Designing a minibinder for the protease Prp

A tyrosine sits on a strand of the target, offering a binder both an aromatic ring and a hydroxyl group. Nearby are an isoleucine and a helix bearing leucines and a glutamine. This surface belongs to Prp, the ribosomal processing cysteine protease from Syntrophomonadaceae.

The target sequence is: MIRVVICYEGEYITGFMVKGHAGYADPGYDIYCAGISAITQTALLGLLKHLKTKPDYSISKGDLKVKLPRHLDGEDLNKAQIILSTMEAGISSLEEAYKDYVRLEIRRC

The starting binder, 78 residues long, is: GGGSLSEESEEDIRIRNALLERAVNFDASDASEEEREEFKRFIEENREAVEAALDAFRDNGFPVIARFAREIVDRVLR

Co-folded model of the target and the binder:
């Protein structure tokens, strides 16, 4: 099972975490695993490319954690919300398609 | 700030973050010759740390990041 946690403060997404990616017994076997990886890693690359103030992130074996800076200007905040809400929509779709394998949690952080 | 991998030194983390930031901002159609040469010098001056970072992304289960960064590095060095 892959768990994705999306952090909110009020109406804004402020970060996300992916856990359980490295626990797979059969690489290249599950479409949901590849989908979550592509969506979340692309979101991180998008944030790094487009924000003037870069997010904090940490990567360990199969786990990804991304946190937006506390003080983004309006332009960066807007770009981050577009990228992250698009990521959320994709993950939500995969959760619906693969309920036993993908769990999306919305959390106040 | 940037991200960190387990068992990396502060300098290795700095190089990895700098590598990824340079890679996401490199556009062959938009980069000047000076920008390309600067990135090439960065890679060559930090060859071992750059290769270790690319291997770490791949080995820790981040194939999208690993393939993206590797492709850009290869294009810069060509």
């Amino acid at each position: 099972m892959i768990r994705v946690v999306i952090c909110y403060e009020g109406e804004y997404i402020t970060g996300f975490m992916v856990k359980g990616h490295a626990g797979y017994a059969d690489p290249g076997y599950d479409i949901y695993c590849a989908g979550i990886s592509a969506i979340t890693q692309t979101a991180l690359l998008g944030l790094l490319k487009h924000l003037k103030t870069k997010p904090d992130y940490s990567i360990s074996k199969g786990d990804l954690k991304v946190k937006l800076p506390r003080h983004l200007d309006g332009e960066d905040l807007n770009k981050a919300q577009i990228i992250l809400s698009t990521m959320e929509a994709g993950i939500s779709s995969l959760e619906e398609a693969y309920k036993d394998y993908v769990r999306l949690e919305i959390r106040r952080c | 700030g940037g991200g960190s991998l387990s068992e990396e030194s502060e300098e290795d983390i700095r190089i990895r973050n700098a590598l990824l930031e340079r890679a996401v901002n490199f556009d062959a159609s938009d980069a000047s010759e000076e920008e390309r040469e600067e990135f090439k010098r960065f890679i060559e001056e930090n060859r071992e740390a750059v290769e270790a970072a690319l291997d770490a992304f791949r080995d820790n289960g981040f194939p999208v990041i690993a393939r993206f960064a590797r492709e850009i590095v290869d294009r810069v060095l060509r």

The binder's first helix lies against that tyrosine, Y57, and target L45, L48 and K49. Its second helix and the following loop reach target I59, and its third helix meets target A38, Q41 and L45. All structures and outcomes here come from computation, not from measurement. Each design is made from, and compared with, the best one so far, called the reference.

Binder V64, in the third helix, rests against target A38 and Q41 and hydrogen-bonds to Q41 through its backbone. Does V64S lose or gain predicted affinity? It loses affinity. The variant cannot be placed reliably on the target. Serine has the same backbone but a smaller, polar side chain, so the likely cost is valine's nonpolar packing.

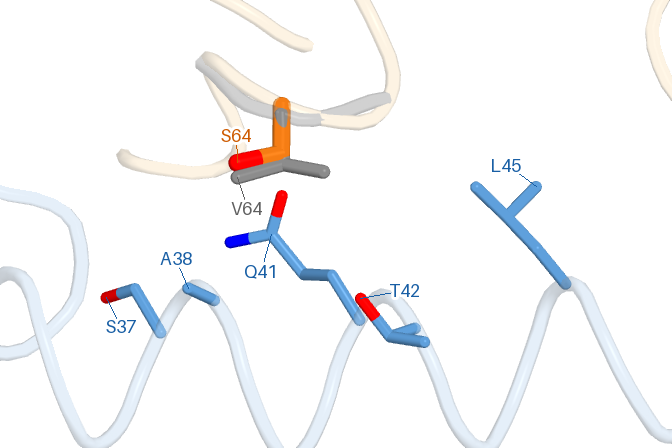
V64S near target A38, Q41 and L45, with the old side chain gray, the new one orange and target residues blue. These views use one predicted model apiece and draw its polar contacts as dashes; a bond that most other predictions lack is treated as absent in the text.

Binder L20, in the first helix, touches target L45, L48 and Y57. Is predicted binding preserved, improved or reduced following L20A? It is reduced. No dependable arrangement of the complex emerges, but alanine is probably too short to cover this hydrophobic patch.

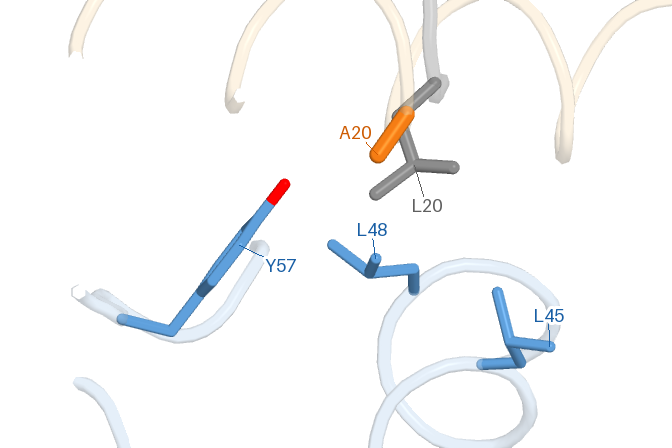
L20A beside target L45, L48 and Y57.

Binder N60, in the second helix, leans on target K61 and shares a backbone hydrogen bond with target G62. Could N60E boost the modelled affinity? No, it likely stays level, and the starting design remains the reference. The variant's placement is uncertain, so there is no telling whether the new acid pairs with the lysine.

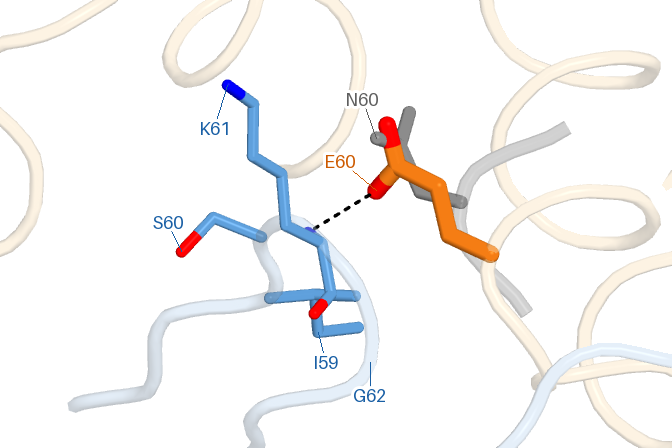
N60E beside target I59, S60, K61 and G62.

Binder F62, in the loop before the third helix, sits among target Q41, I59, D63 and L64. How should F62Y rank in predicted binding? Far above the reference, which it replaces. The tyrosine hydrogen-bonds to target H21 and the backbone of target S60 and D63, while still touching Q41, I59 and L64. Its hydroxyl plausibly satisfies polar groups that phenylalanine cannot. The whole binder also shifts, bringing its I65 onto target I59 and loosening some first-helix contacts.

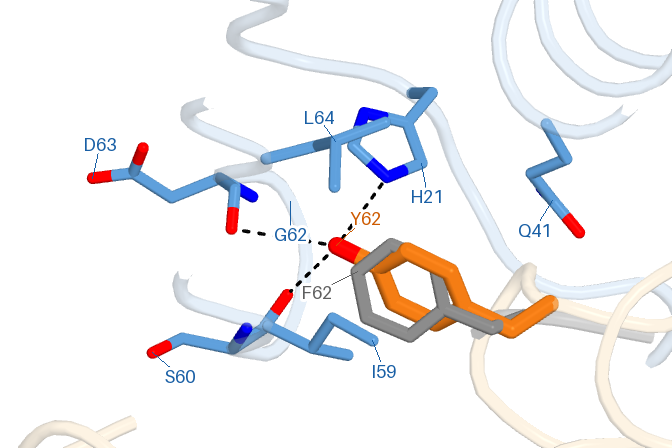
F62Y among target H21, Q41, I59, S60, D63 and L64.

Binder E21, in the first helix, only grazes target Y57. Is E21A expected to lose or gain affinity? It loses affinity. Alanine brushes the tyrosine just as lightly, while binder I65 leaves target I59 and binder N60 settles against target K61. These changes do not clearly explain the loss.

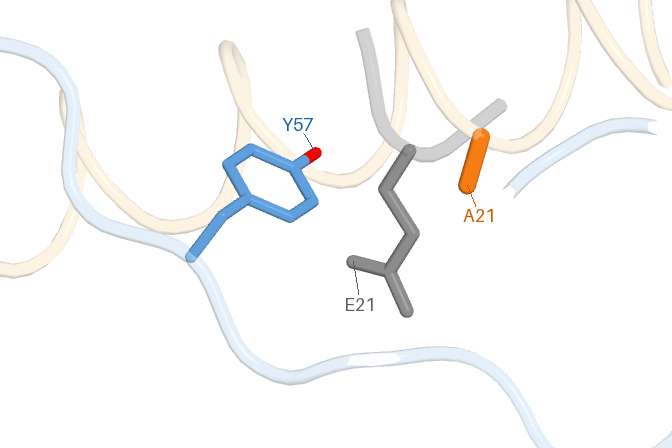
E21A beside target Y57.

With binder E21 still at the edge of target Y57, is computed binding preserved, improved or reduced following E21V? It is greatly reduced. Valine does press against the ring, and neighbouring binder residues gain contacts, but binder Y62 parts from target H21 and binder N60 loses a hydrogen bond to target K61. Since alanine also fares poorly, glutamate's length or polarity may matter.

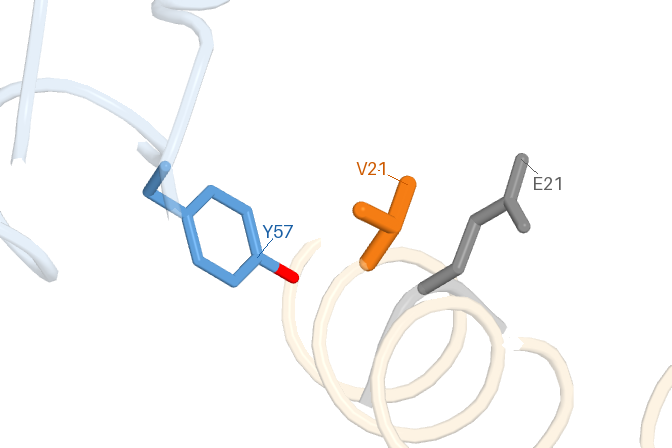
E21V beside target Y57.

Binder V24, in the first helix, touches target L48. Could V24A boost predicted binding? Yes, it likely does, and this design becomes the reference. Alanine meets both target L48 and K49, binder L20 regains L48, and binder N17 engages target Y57. Some contacts go, including the hydrogen bond from binder Y62 to target H21. The smaller side chain may let the helix sit more snugly.

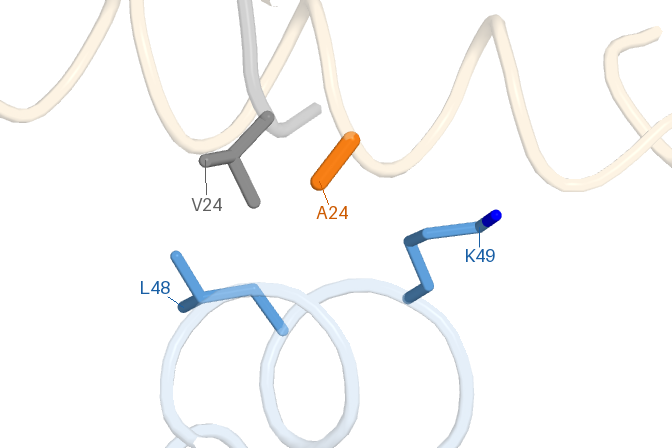
V24A beside target L48 and K49.

Binder L20 now rests on target L48, while binder E21 lies against target Y57 and hydrogen-bonds to it. Where should a design with L20I and E21V rank in modelled binding? Far below the reference. It has no trustworthy bound position. Both new residues branch close to the backbone, which helices tend to disfavor, and valine cannot make glutamate's hydrogen bond. E21V alone was already harmful, so the effect of L20I is unknown.

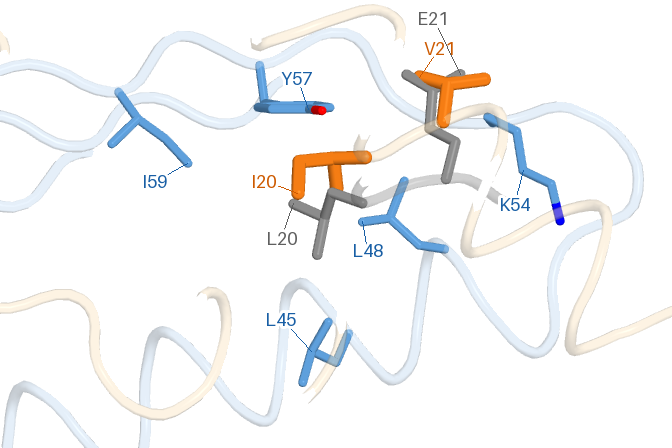
L20I and E21V near target L45, L48, K54, Y57 and I59.

Binder N17, in the first helix, touches target Y57 and bonds to it through the backbone, while binder F57, in the second, covers target I59. Do N17M and F57M together lose or gain predicted affinity? They lose a great deal. M17 still touches the tyrosine without that bond, M57 makes no lasting contact, and binder E21 loses its hold on Y57. Flexible methionines may anchor the target's strand poorly, though neither mutation can be blamed alone.

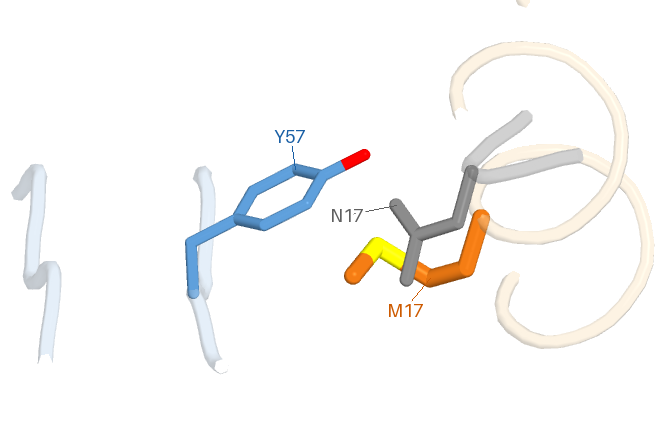
N17M beside target Y57.

Binder N25, in the first helix, hydrogen-bonds to target K54. Is expected binding preserved, improved or reduced following N25M? It is preserved, and the reference stays. Methionine finds no stable partner, and binder I65 slips off target L45. The asparagine's bond seems to contribute little, as is common where water competes for polar groups.

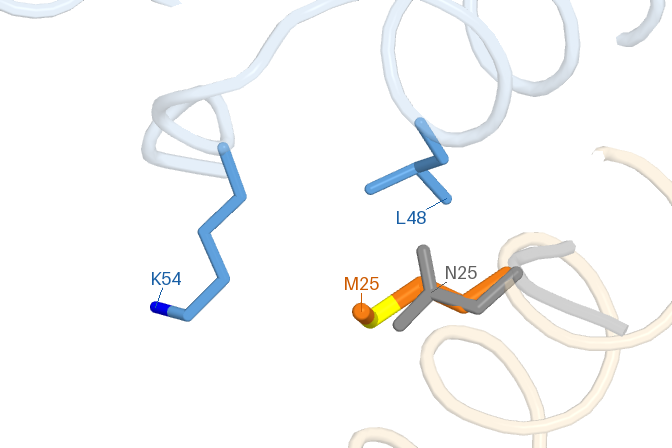
N25M near target L48 and K54.

Binder F68, in the third helix, lies against target L45. Could F68W strengthen predicted binding? No, it likely weakens it sharply. Tryptophan keeps the L45 contact and binder Y62 regains target H21, but binder N17 and L20 come away from target Y57 and L48, respectively. The larger ring may wedge the first helix out of position.

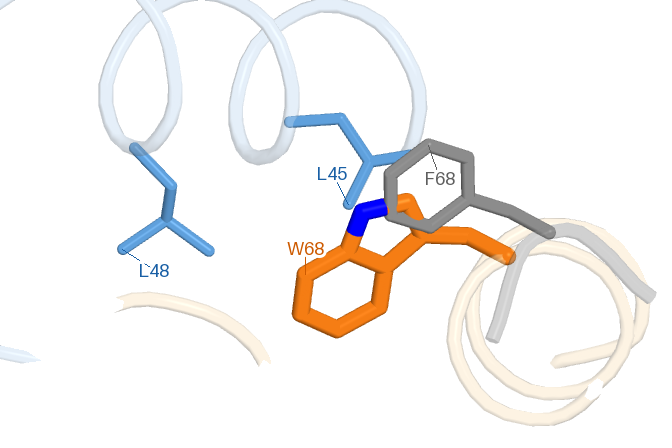
F68W beside target L45 and L48.

Binder L20 and F68 cover target L48 and L45, respectively. How should the combination of L20D and F68I rank in computed binding? Far below the reference. The complex cannot be modelled with confidence. Burying aspartate's charge against leucines is probably costly, and isoleucine lacks phenylalanine's broad face, but the two effects cannot be separated.

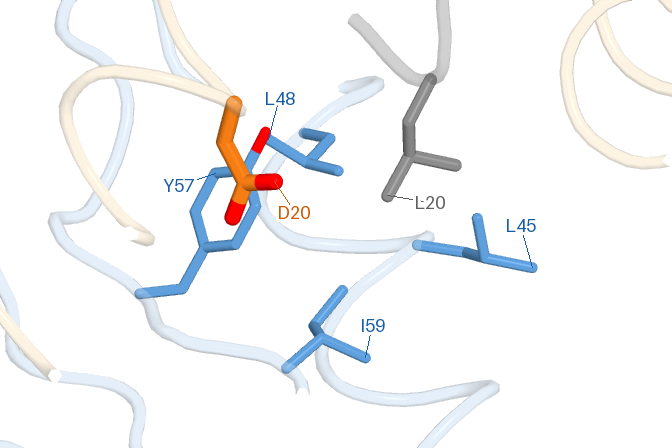
L20D, overlaid on the earlier design's pose, near target L45, L48, Y57 and I59.

Binder P63, at the start of the third helix, makes only glancing contact with target Q41. Does P63G lose or gain modelled affinity? It gains affinity, and the mutation is carried forward. Glycine touches Q41 just as faintly, and the contacts do not explain the gain. One possibility is that a freer backbone helps binder Y62 and V64 settle on either side.

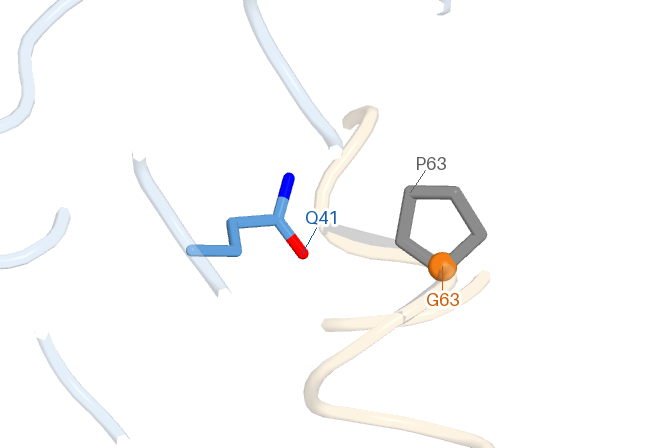
P63G near target Q41.

Binder R16, in the first helix, hydrogen-bonds to the backbone of target I59, while binder A69, in the third, has no regular target contact. Is predicted binding preserved, improved or reduced following R16A and A69I? It is preserved, and neither mutation is kept. Neither new residue engages the target. Binder N17 moves from target Y57 to the I59 backbone, binder D30 forms a salt bridge with target K54, and binder G61 bonds to target H21, which together may offset the missing arginine.

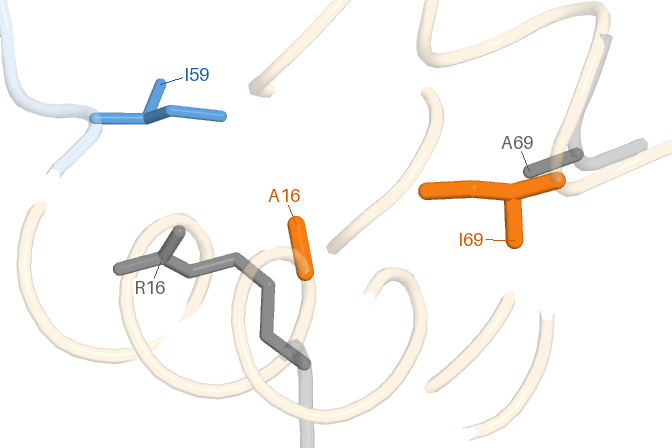
R16A and A69I, shown with target I59.

Binder L5, in the opening loop, touches target S60, and binder N25 has no persistent contact in the current reference. Could L5F with N25R boost the expected affinity? Yes, the pair likely does, giving a new reference. Phenylalanine spans target I59 and S60, and arginine hydrogen-bonds to the backbone of target K49. The broader ring and the longer polar reach could each help, so the credit belongs to the pair.

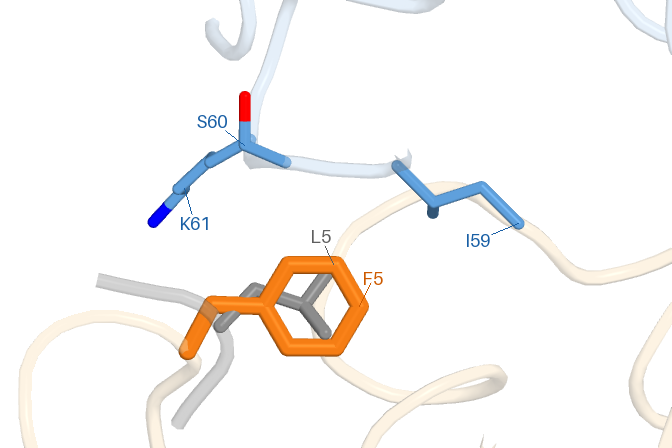
L5F beside target I59, S60 and K61.

Binder E21 now lies along target L48, K54 and Y57 and hydrogen-bonds to the tyrosine. How should E21V rank in predicted binding in this setting? Far below the reference. Valine still touches K54 and Y57 but gives up L48 and the hydrogen bond, although binder L20 reaches Y57. This supports the inference that the position needs a long side chain with a polar tip.

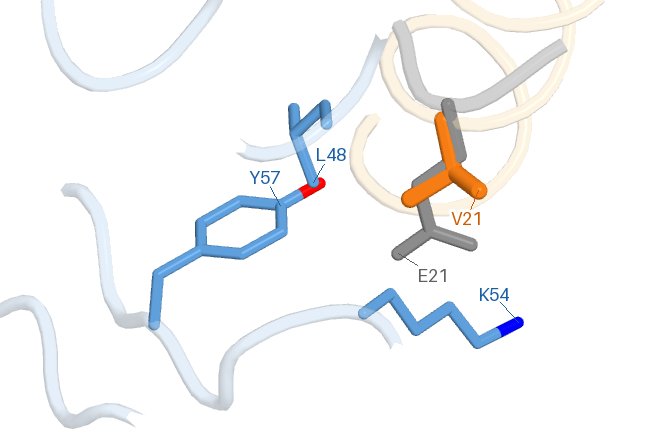
E21V among target L48, K54 and Y57.

Binder S6, in the opening loop, makes no sustained contact with the target. Does S6D lose or gain computed affinity? Neither, and the reference stands. Aspartate also stays clear of the target, so its charge presumably has little to act on.

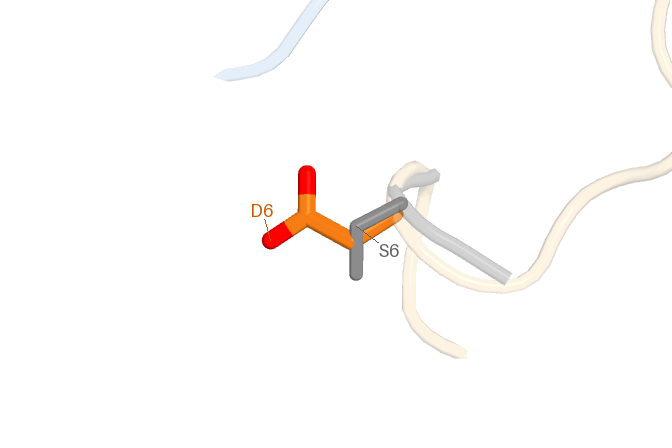
S6D, with no target residue close enough to be drawn.

Binder L20 rests against target L48. Is modelled binding preserved, improved or reduced following L20F? It is preserved, and leucine stays. Phenylalanine reaches target L44, L45, L48 and I59, yet the wider contact brings no clear benefit. Given the loss with alanine, the position seems to need hydrophobic bulk, of which leucine already supplies enough.

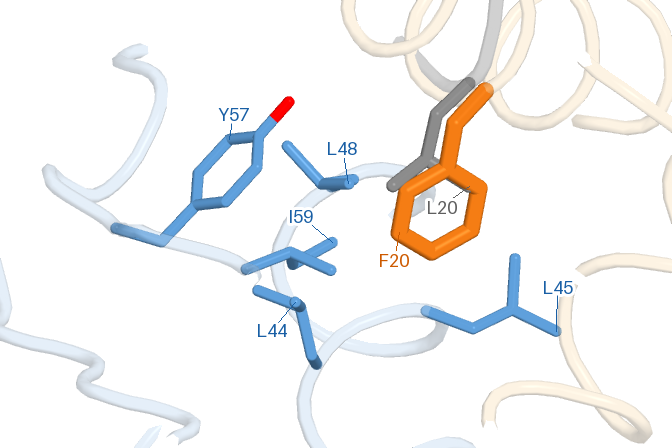
L20F among target L44, L45, L48, Y57 and I59.

The best design overall carries L5F, V24A, N25R, F62Y and P63G. Its predicted binding ranks far above that of the starting design, and its interface is modelled with confidence.

Its sequence is: GGGSFSEESEEDIRIRNALLERAARFDASDASEEEREEFKRFIEENREAVEAALDAFRDNGYGVIARFAREIVDRVLR

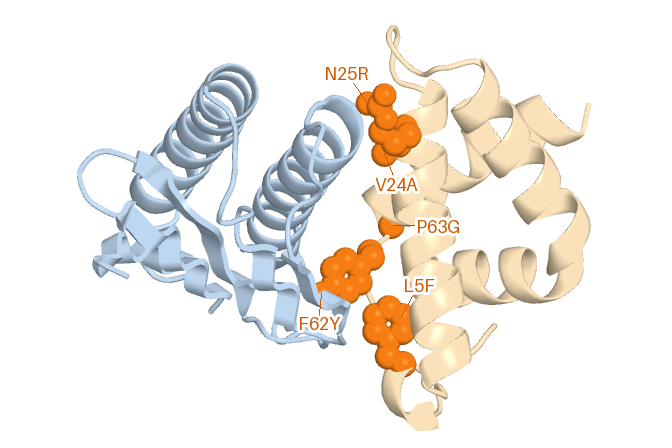
The whole final complex, with the target pale blue, the binder pale orange and the side chains that differ from the start as orange spheres.

What, then, does this target want from a binder? Most clearly, the predictions favor tyrosine at binder position 62, with its ring among target Q41, I59 and L64 and hydrogen bonds to the backbone of target S60 and D63. Next to it they favor glycine over proline at 63 and a nonpolar valine at 64, where the start of the third helix offers backbone hydrogen bonds to target Q41. Phenylalanine at binder position 68 covers target L45, and another at 57 meets target I59.

Along the binder's first helix, the predictions favor leucine or phenylalanine at 20 for the patch around target L48, glutamate at 21 for target Y57, and a small alanine at 24 against target L48 and K49. Binder F5 and R25 are favored as a pair.

They disfavor shrinking binder L20 to alanine, putting serine at 64, trading E21 for a short nonpolar residue, enlarging F68 to tryptophan, and replacing N17 and F57 together with methionines. Aspartate at 20 combined with isoleucine at 68 also fares badly. Added contact alone does not ensure better predicted binding: the size and polarity of each side chain have to suit the part of the target it faces.